Researcher: The target is a bacterial carrier domain-containing protein, possibly just one domain of it. The site is a mostly helical surface with an adjoining loop.

Target sequence: MKSSRGETHHGQRRSRLPTGKKHLVTLEEVRCRLRSLLHEIAGIEPDEITEDAAFDTTLVIQSVQLVELQVALEEEFETELDPVYMVELNRFGDIAEYIYRRARGEEVP

Starting nanobody: QVQLVESGGGLVQAGGSLRLSCAASGFDFSVYVTYWYRQAPGKEREWVAAIYPNGDYTEYADSVKGRFTISRDNAKNTVYLQMNSLKPEDTAVYYCYVFVGRDYWGQGTQVTVSA

In silico complex, binder last:
Amino acid sequence: MKSSRGETHHGQRRSRLPTGKKHLVTLEEVRCRLRSLLHEIAGIEPDEITEDAAFDTTLVIQSVQLVELQVALEEEFETELDPVYMVELNRFGDIAEYIYRRARGEEVP
Amino acid sequence: QVQLVESGGGLVQAGGSLRLSCAASGFDFSVYVTYWYRQAPGKEREWVAAIYPNGDYTEYADSVKGRFTISRDNAKNTVYLQMNSLKPEDTAVYYCYVFVGRDYWGQGTQVTVSA
Repeated sequence: MKSSRGETHHGQRRSRLPTGKKHLVTLEEVRCRLRSLLHEIAGIEPDEITEDAAFDTTLVIQSVQLVELQVALEEEFETELDPVYMVELNRFGDIAEYIYRRARGEEVP
Repeated sequence: QVQLVESGGGLVQAGGSLRLSCAASGFDFSVYVTYWYRQAPGKEREWVAAIYPNGDYTEYADSVKGRFTISRDNAKNTVYLQMNSLKPEDTAVYYCYVFVGRDYWGQGTQVTVSA
């Protein structure tokens, strides 16, 4: 069975605009986008978001914000992410690397 | 309503400099993260640089660090990309991008760096 991205929402929805080519993803872009989304969703200043910043204690990310972050990241990088695993990783740098590996199609949780 | 217009592209010899501008209307650059991306012929679009609100925090792709500088002039509602020490591999269409409830891309400006 093939996993779907919920393409049956609200009747007929258009797929993403056809491009014919994938977005070039690097770890540095993933860090930038993750930091940007943390700023936009949770109001966190980017200079507070170091590699070792903990989502639970340093950044104080709430459950609803984590879900919003997950949805935005999955749409951005066209991959599925496991929010339970993200909570387990906790550190910004580890989460960014996880997203990067998933975006490249690597078999990680 | 939201509109991004890039300008400043052109033909330049390797080692030269160009300054790109992205003028915004319909929203205020000072409260959104703004990005530069580029797309070389036959390649996927790639991230180049970002500037956060307040203009104090910037990020760059490794391939352009030390050569490119992103900056913002809030009075003109304009973001800039100063490109120094240009190389042929910098040849691309350069786009500015912001997310304001949804994705907004400029139409792009061509930069061509000759050997």

Modeller: The structures and binding outcomes are all computed, with no experimental backing. Numbering runs sequentially along each chain, without an antibody scheme. Each round mutates the best binder so far, called the reference.

Researcher: Which binds more strongly, the starting design or a variant with Y52→S and D103→I?

Modeller: The starting design is predicted to, by far. Its Y52, in CDR2, rests against target R35, S36, H39 and P46 and hydrogen-bonds to the S36 backbone, while its D103, in CDR3, has no steady contact. The variant cannot be placed reliably. I suspect the lost ring, though both mutations could contribute.

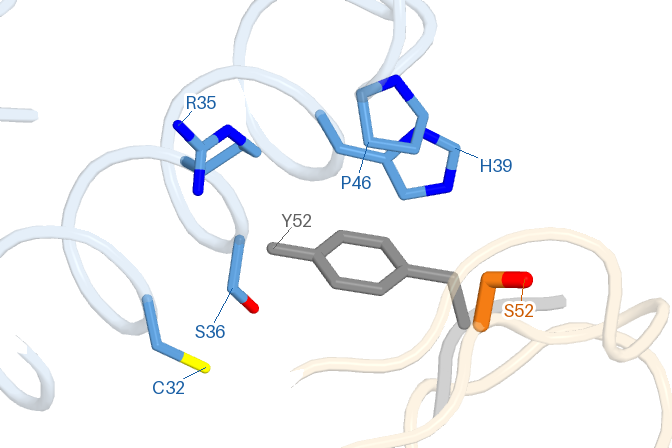
Y52→S overlaid on the reference pose, with the old side chain gray, the new one orange, and target residues including R35, S36, H39 and P46 blue. Here and below, any dashes link polar atoms that lie close in one sampled model; some don't hold up in repeat predictions, and the text doesn't count them.

Researcher: Would binding suffer with Y52→I alone?

Modeller: Yes, predicted binding suffers badly, and no dependable pose emerges. Isoleucine is hydrophobic, but its branched shape probably cannot cover the patch as a flat ring does.

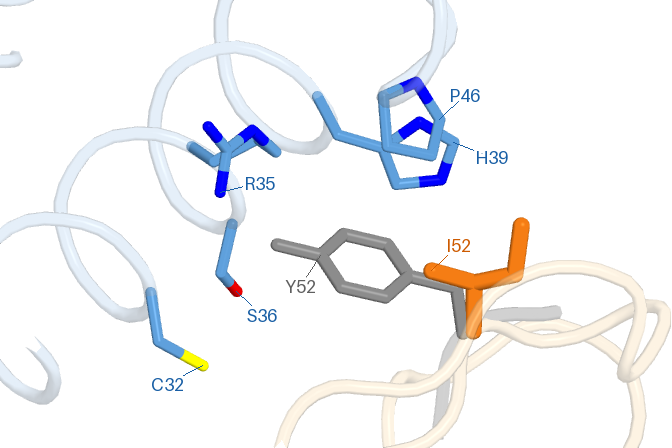
Y52→I overlaid on the reference pose, near target R35, S36, H39 and P46.

Researcher: What happens to affinity with V33→R and Y57→L?

Modeller: Modelled affinity falls sharply. Binder V33, in CDR1, sits against target S36, and binder Y57, in CDR2, against target R35, P46 and D47. Arginine might crowd the helix, or leucine fit poorly, but the variant's pose is too uncertain to say.

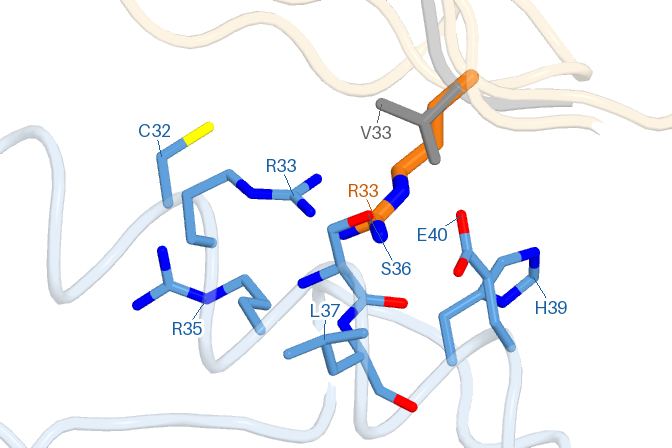
V33→R overlaid on the reference pose, near target S36, L37 and E40.

Researcher: What is the expected effect of Y57→D?

Modeller: It is expected to diminish binding greatly, leaving no convincing pose. Aspartate removes the ring lying against target P46 and may bring a repelling charge near target D47.

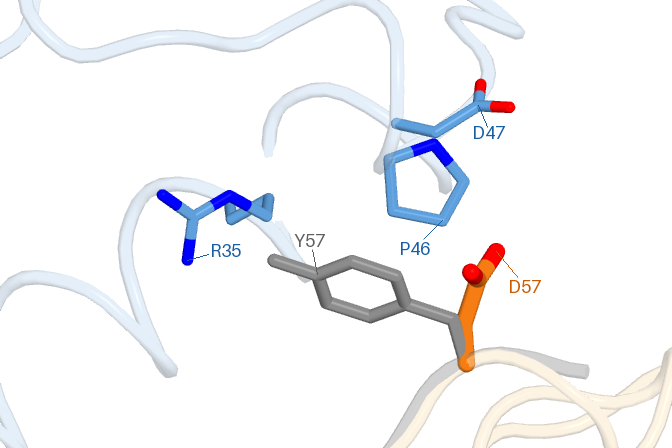
Y57→D overlaid on the reference pose, near target R35, P46 and D47.

Researcher: Does Y52→E push affinity up or down?

Modeller: Far down in the prediction, with no settled placement. Target R35 offers a positive charge nearby, but that apparently cannot compensate for losing the ring's packing.

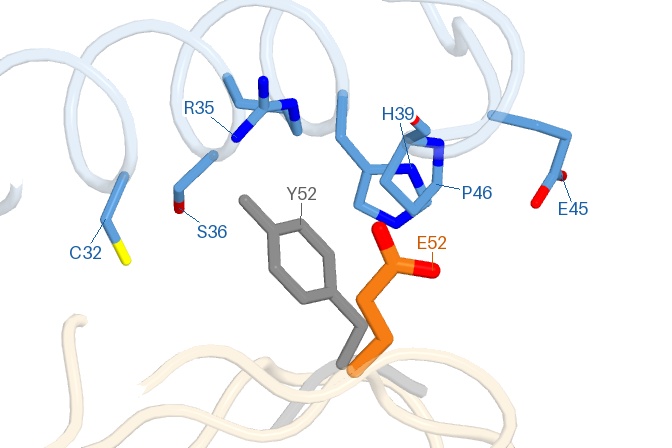
Y52→E overlaid on the reference pose, near target R35, H39 and E45.

Researcher: How does Y97→Q rank against the reference?

Modeller: The variant is predicted to bind more strongly. In CDR3, tyrosine only grazes target R33, whereas glutamine hydrogen-bonds to it, and binder Y35 gives up its own bond to that arginine. The flexible amide may be a better-placed partner. Q97 is carried forward.

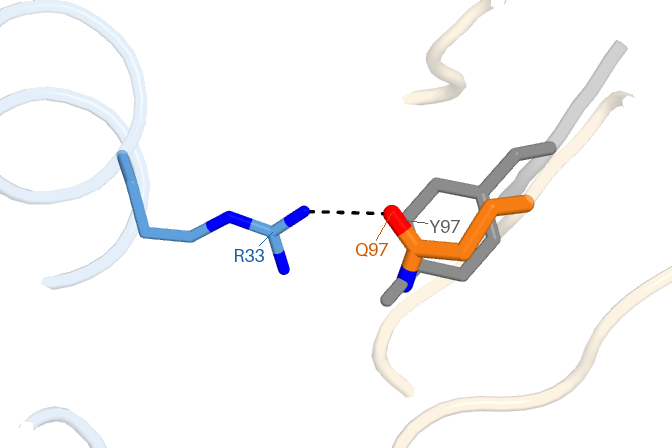
Y97→Q beside target R33.

Researcher: Would Y32→K with Y57→G hurt binding?

Modeller: Yes, modelled binding suffers severely. Binder Y32, in CDR1, has no stable contact in the reference, and the variant has no reliable pose. Glycine removes the side chain beside target P46 and may loosen CDR2, though its effect is not isolated.

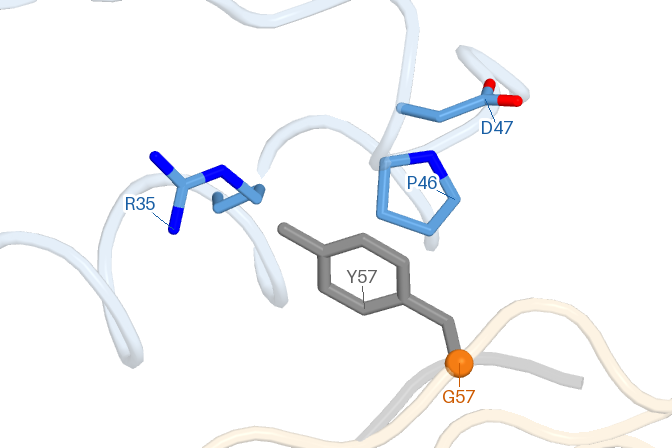
Y57→G overlaid on the reference pose, near target R35, P46 and D47.

Researcher: What do Y35→F and D103→E do to affinity?

Modeller: Predicted affinity rises, and both join the reference. In CDR1, F35 keeps the packing against target C32 and R33, and now rests against S36 instead of hydrogen-bonding to it. Binder position 103 trades a salt bridge with target R33 for a backbone hydrogen bond to target E75, despite like charges on E75 and E76. Binder V33 also gains packing and a backbone hydrogen bond with target E40. Neither mutation can be credited alone.

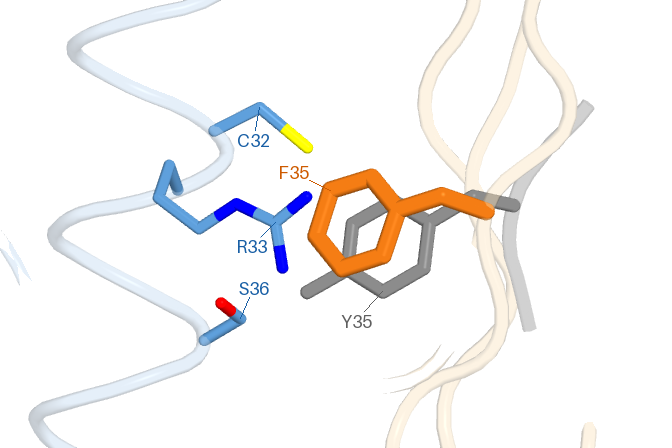
Y35→F beside target C32, R33 and S36.

Researcher: What should I expect from Y32→N with Y52→Q?

Modeller: Binding is expected to weaken greatly. Binder Y32 now leans on target E40, and binder Y52 bonds to the backbone of target R35 and S36, so both rings are engaged. The variant lacks a credible pose; the smaller amides presumably offer too little packing surface.

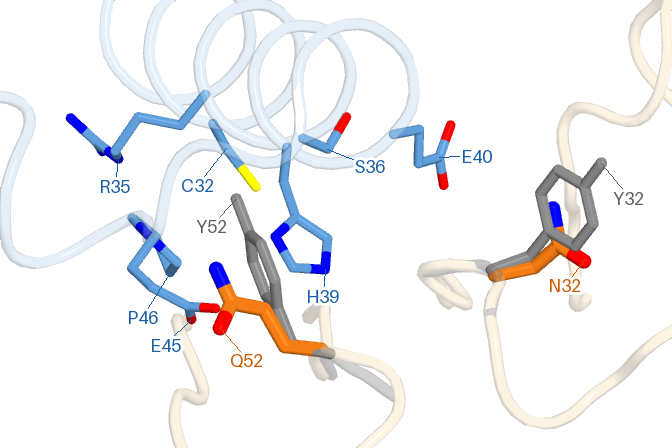
Y52→Q and Y32→N overlaid on the reference pose, near target S36, H39 and E40.

Researcher: Do F35→L and Y52→L move affinity up or down?

Modeller: Steeply down, as modelled. Both rings lie along the target helix carrying S36, and with leucines the binder finds no clear placement. That suggests hydrophobicity alone is insufficient at one or both positions.

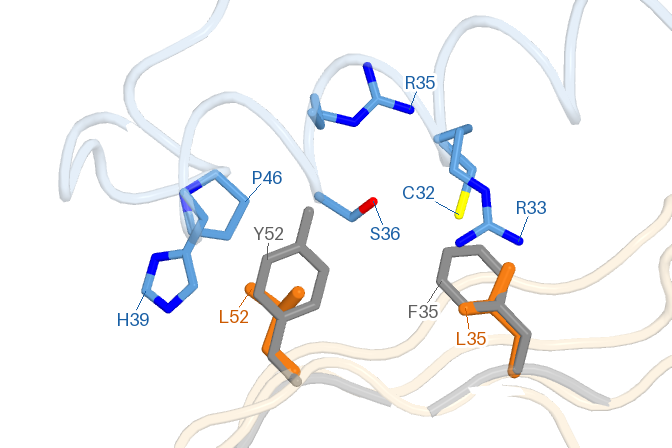
Y52→L and F35→L overlaid on the reference pose, near target C32, R33, S36 and H39.

Researcher: Which is stronger, the reference or Y32→K with Y52→H?

Modeller: The reference, by a wide predicted margin. Histidine still touches target R35, S36 and P46, but loses H39 and the backbone hydrogen bonds. Lysine only brushes target E40, which binder V33 also releases. Histidine may be too small or polar here, although lysine could share the blame.

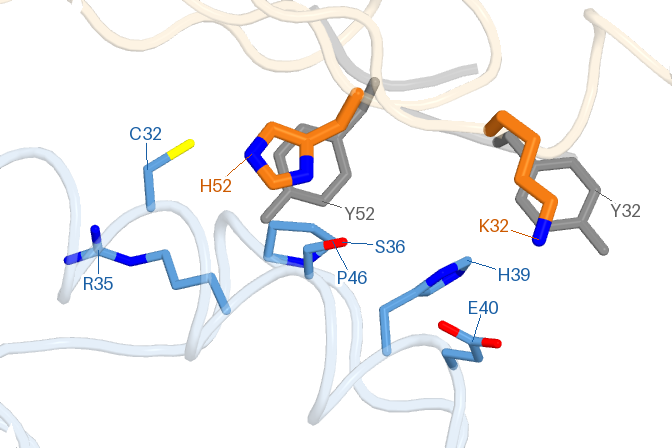
Y52→H and Y32→K beside target S36, H39, E40 and P46.

Researcher: Would binding suffer with V31→I and Y52→H?

Modeller: Yes, heavily, in the prediction. Binder position 31, in CDR1, loses its faint touch on target E40, and histidine again misses target H39. The pose shifts, separating binder Y32 and V33 from E40, and a new hydrogen bond from binder N54 to target E45 does not rescue it. Histidine is the common suspect in these two rounds.

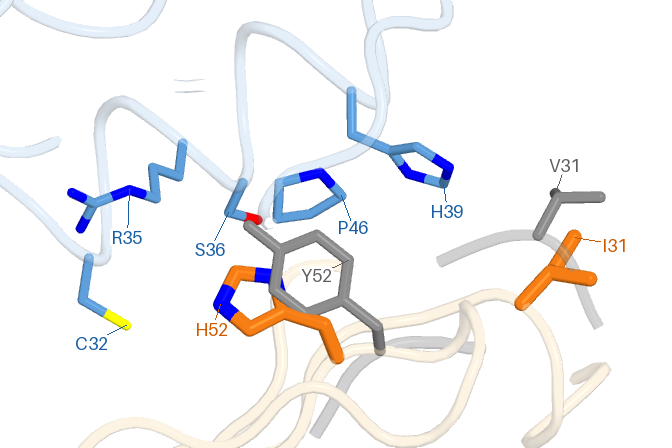
Y52→H and V31→I with target R35, S36, H39 and P46.

Researcher: What happens to affinity with Y52→F and F99→M?

Modeller: Computed affinity holds about steady, so the reference stays. Phenylalanine covers target R35, S36, H39 and P46 without tyrosine's hydrogen bonds, suggesting that the hydroxyl is dispensable. In CDR3, F99 touches target A72, E75 and E76, while methionine keeps only E76. Contacts with target E40 also disappear; the contacts do not explain why these losses cost so little.

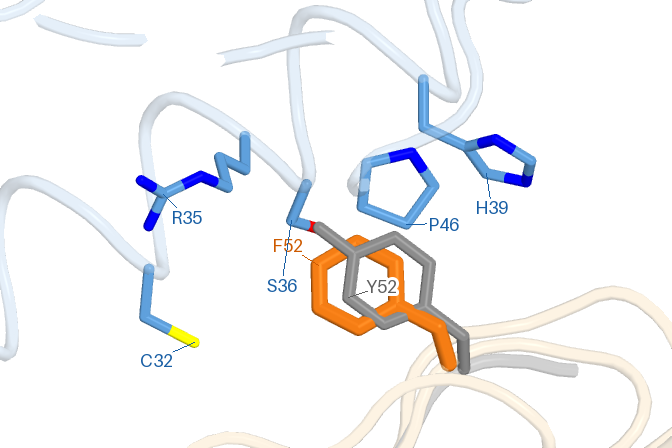
Y52→F beside target R35, S36, H39 and P46.

Researcher: What is the expected effect of A50→V with Y52→L?

Modeller: Much weaker binding is expected, with no trustworthy pose. Binder A50, in CDR2, just skims target C32. Valine might crowd that spot, but losing the ring at binder position 52 could be explanation enough.

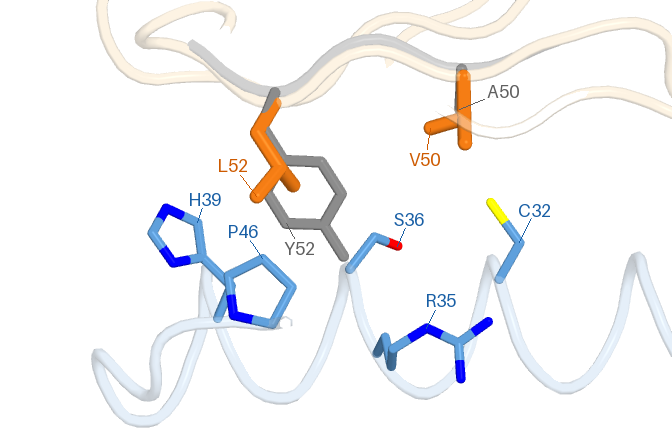
Y52→L and A50→V overlaid on the reference pose, near target C32, S36 and H39.

Researcher: Do Y52→F and Y57→P send affinity up or down?

Modeller: Up, by prediction, and both are kept. F52 loses the hydrogen bonds but covers the same patch, while proline preserves tyrosine's contact with target P46. Binder D62 gains packing against target E28, and binder F99 against target L37. Proline may stiffen CDR2 in a useful shape, but no variant tests it alone.

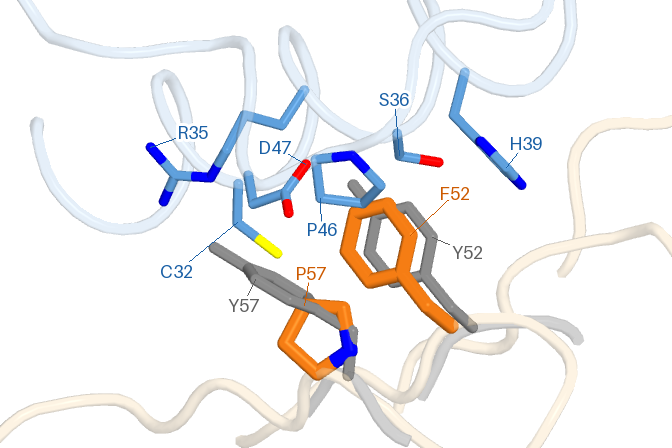
Y52→F and Y57→P beside target R35, H39, P46 and D47.

Researcher: How does F52→M rank against this reference?

Modeller: The reference is predicted to bind far more strongly. Methionine retains target R35 and P46 and picks up C32, but loses S36 and H39. The pose shifts, and binder V33 lets go of target E40. A flexible chain seems a poor substitute for the rigid ring.

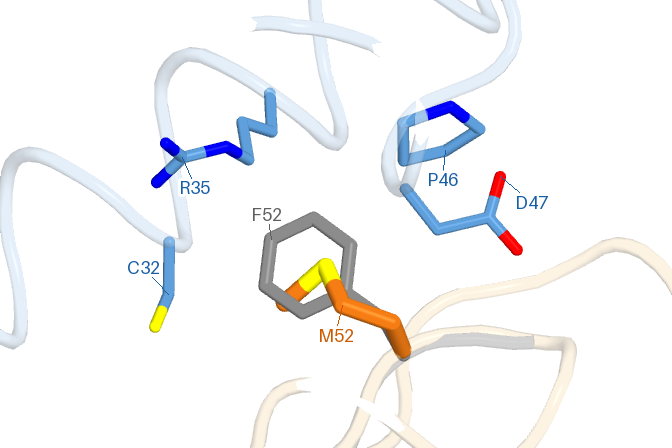
F52→M, with the old binder overlaid on the new pose, near target C32, R35 and P46.

Researcher: Would binding suffer with F52→S?

Modeller: Yes, modelled binding drops drastically, and the pose becomes uncertain. Serine is probably too short to span target R35, S36, H39 and P46 as phenylalanine does.

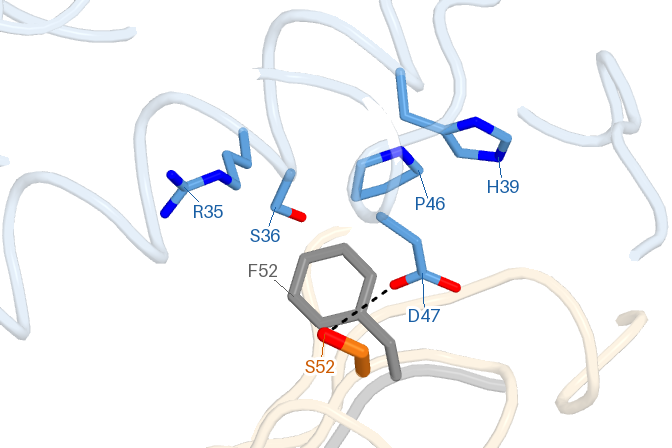
F52→S with target R35, S36, H39 and P46.

Researcher: Which design comes out best overall?

Modeller: The one carrying Y35→F, Y52→F, Y57→P, Y97→Q and D103→E. It is predicted to bind far better than the start, with a confidently modelled interface.

Final sequence: QVQLVESGGGLVQAGGSLRLSCAASGFDFSVYVTFWYRQAPGKEREWVAAIFPNGDPTEYADSVKGRFTISRDNAKNTVYLQMNSLKPEDTAVYYCQVFVGREYWGQGTQVTVSA

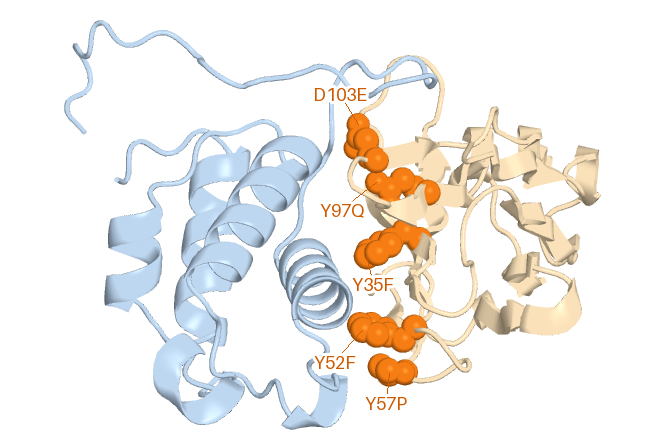
The final complex, with the target pale blue, the binder pale orange and the side chains that differ from the start as orange spheres.

Researcher: What does this target want from a binder?

Modeller: Most clearly, the predictions favor phenylalanine or tyrosine at binder position 52, covering target R35, S36, H39 and P46. They also favor glutamine at 97, which ends up hydrogen-bonded to target R33 and E76. Phenylalanine at 35 against the helix, proline at 57 against target P46 and glutamate at 103 beside target E75 are supported only as parts of paired mutations.

The framework supplies contacts that no round probes: binder R45 pairs its backbone with target K22 and L24, and binder Y37 and W47 meet target E29. Likewise untested is the salt bridge from CDR2's E59 to target R35.

The predictions disfavor small, aliphatic or acidic residues at binder position 52, and aspartate at 57. Histidine or glutamine at 52 and glycine at 57 also look unfavorable, though each appears only alongside another mutation.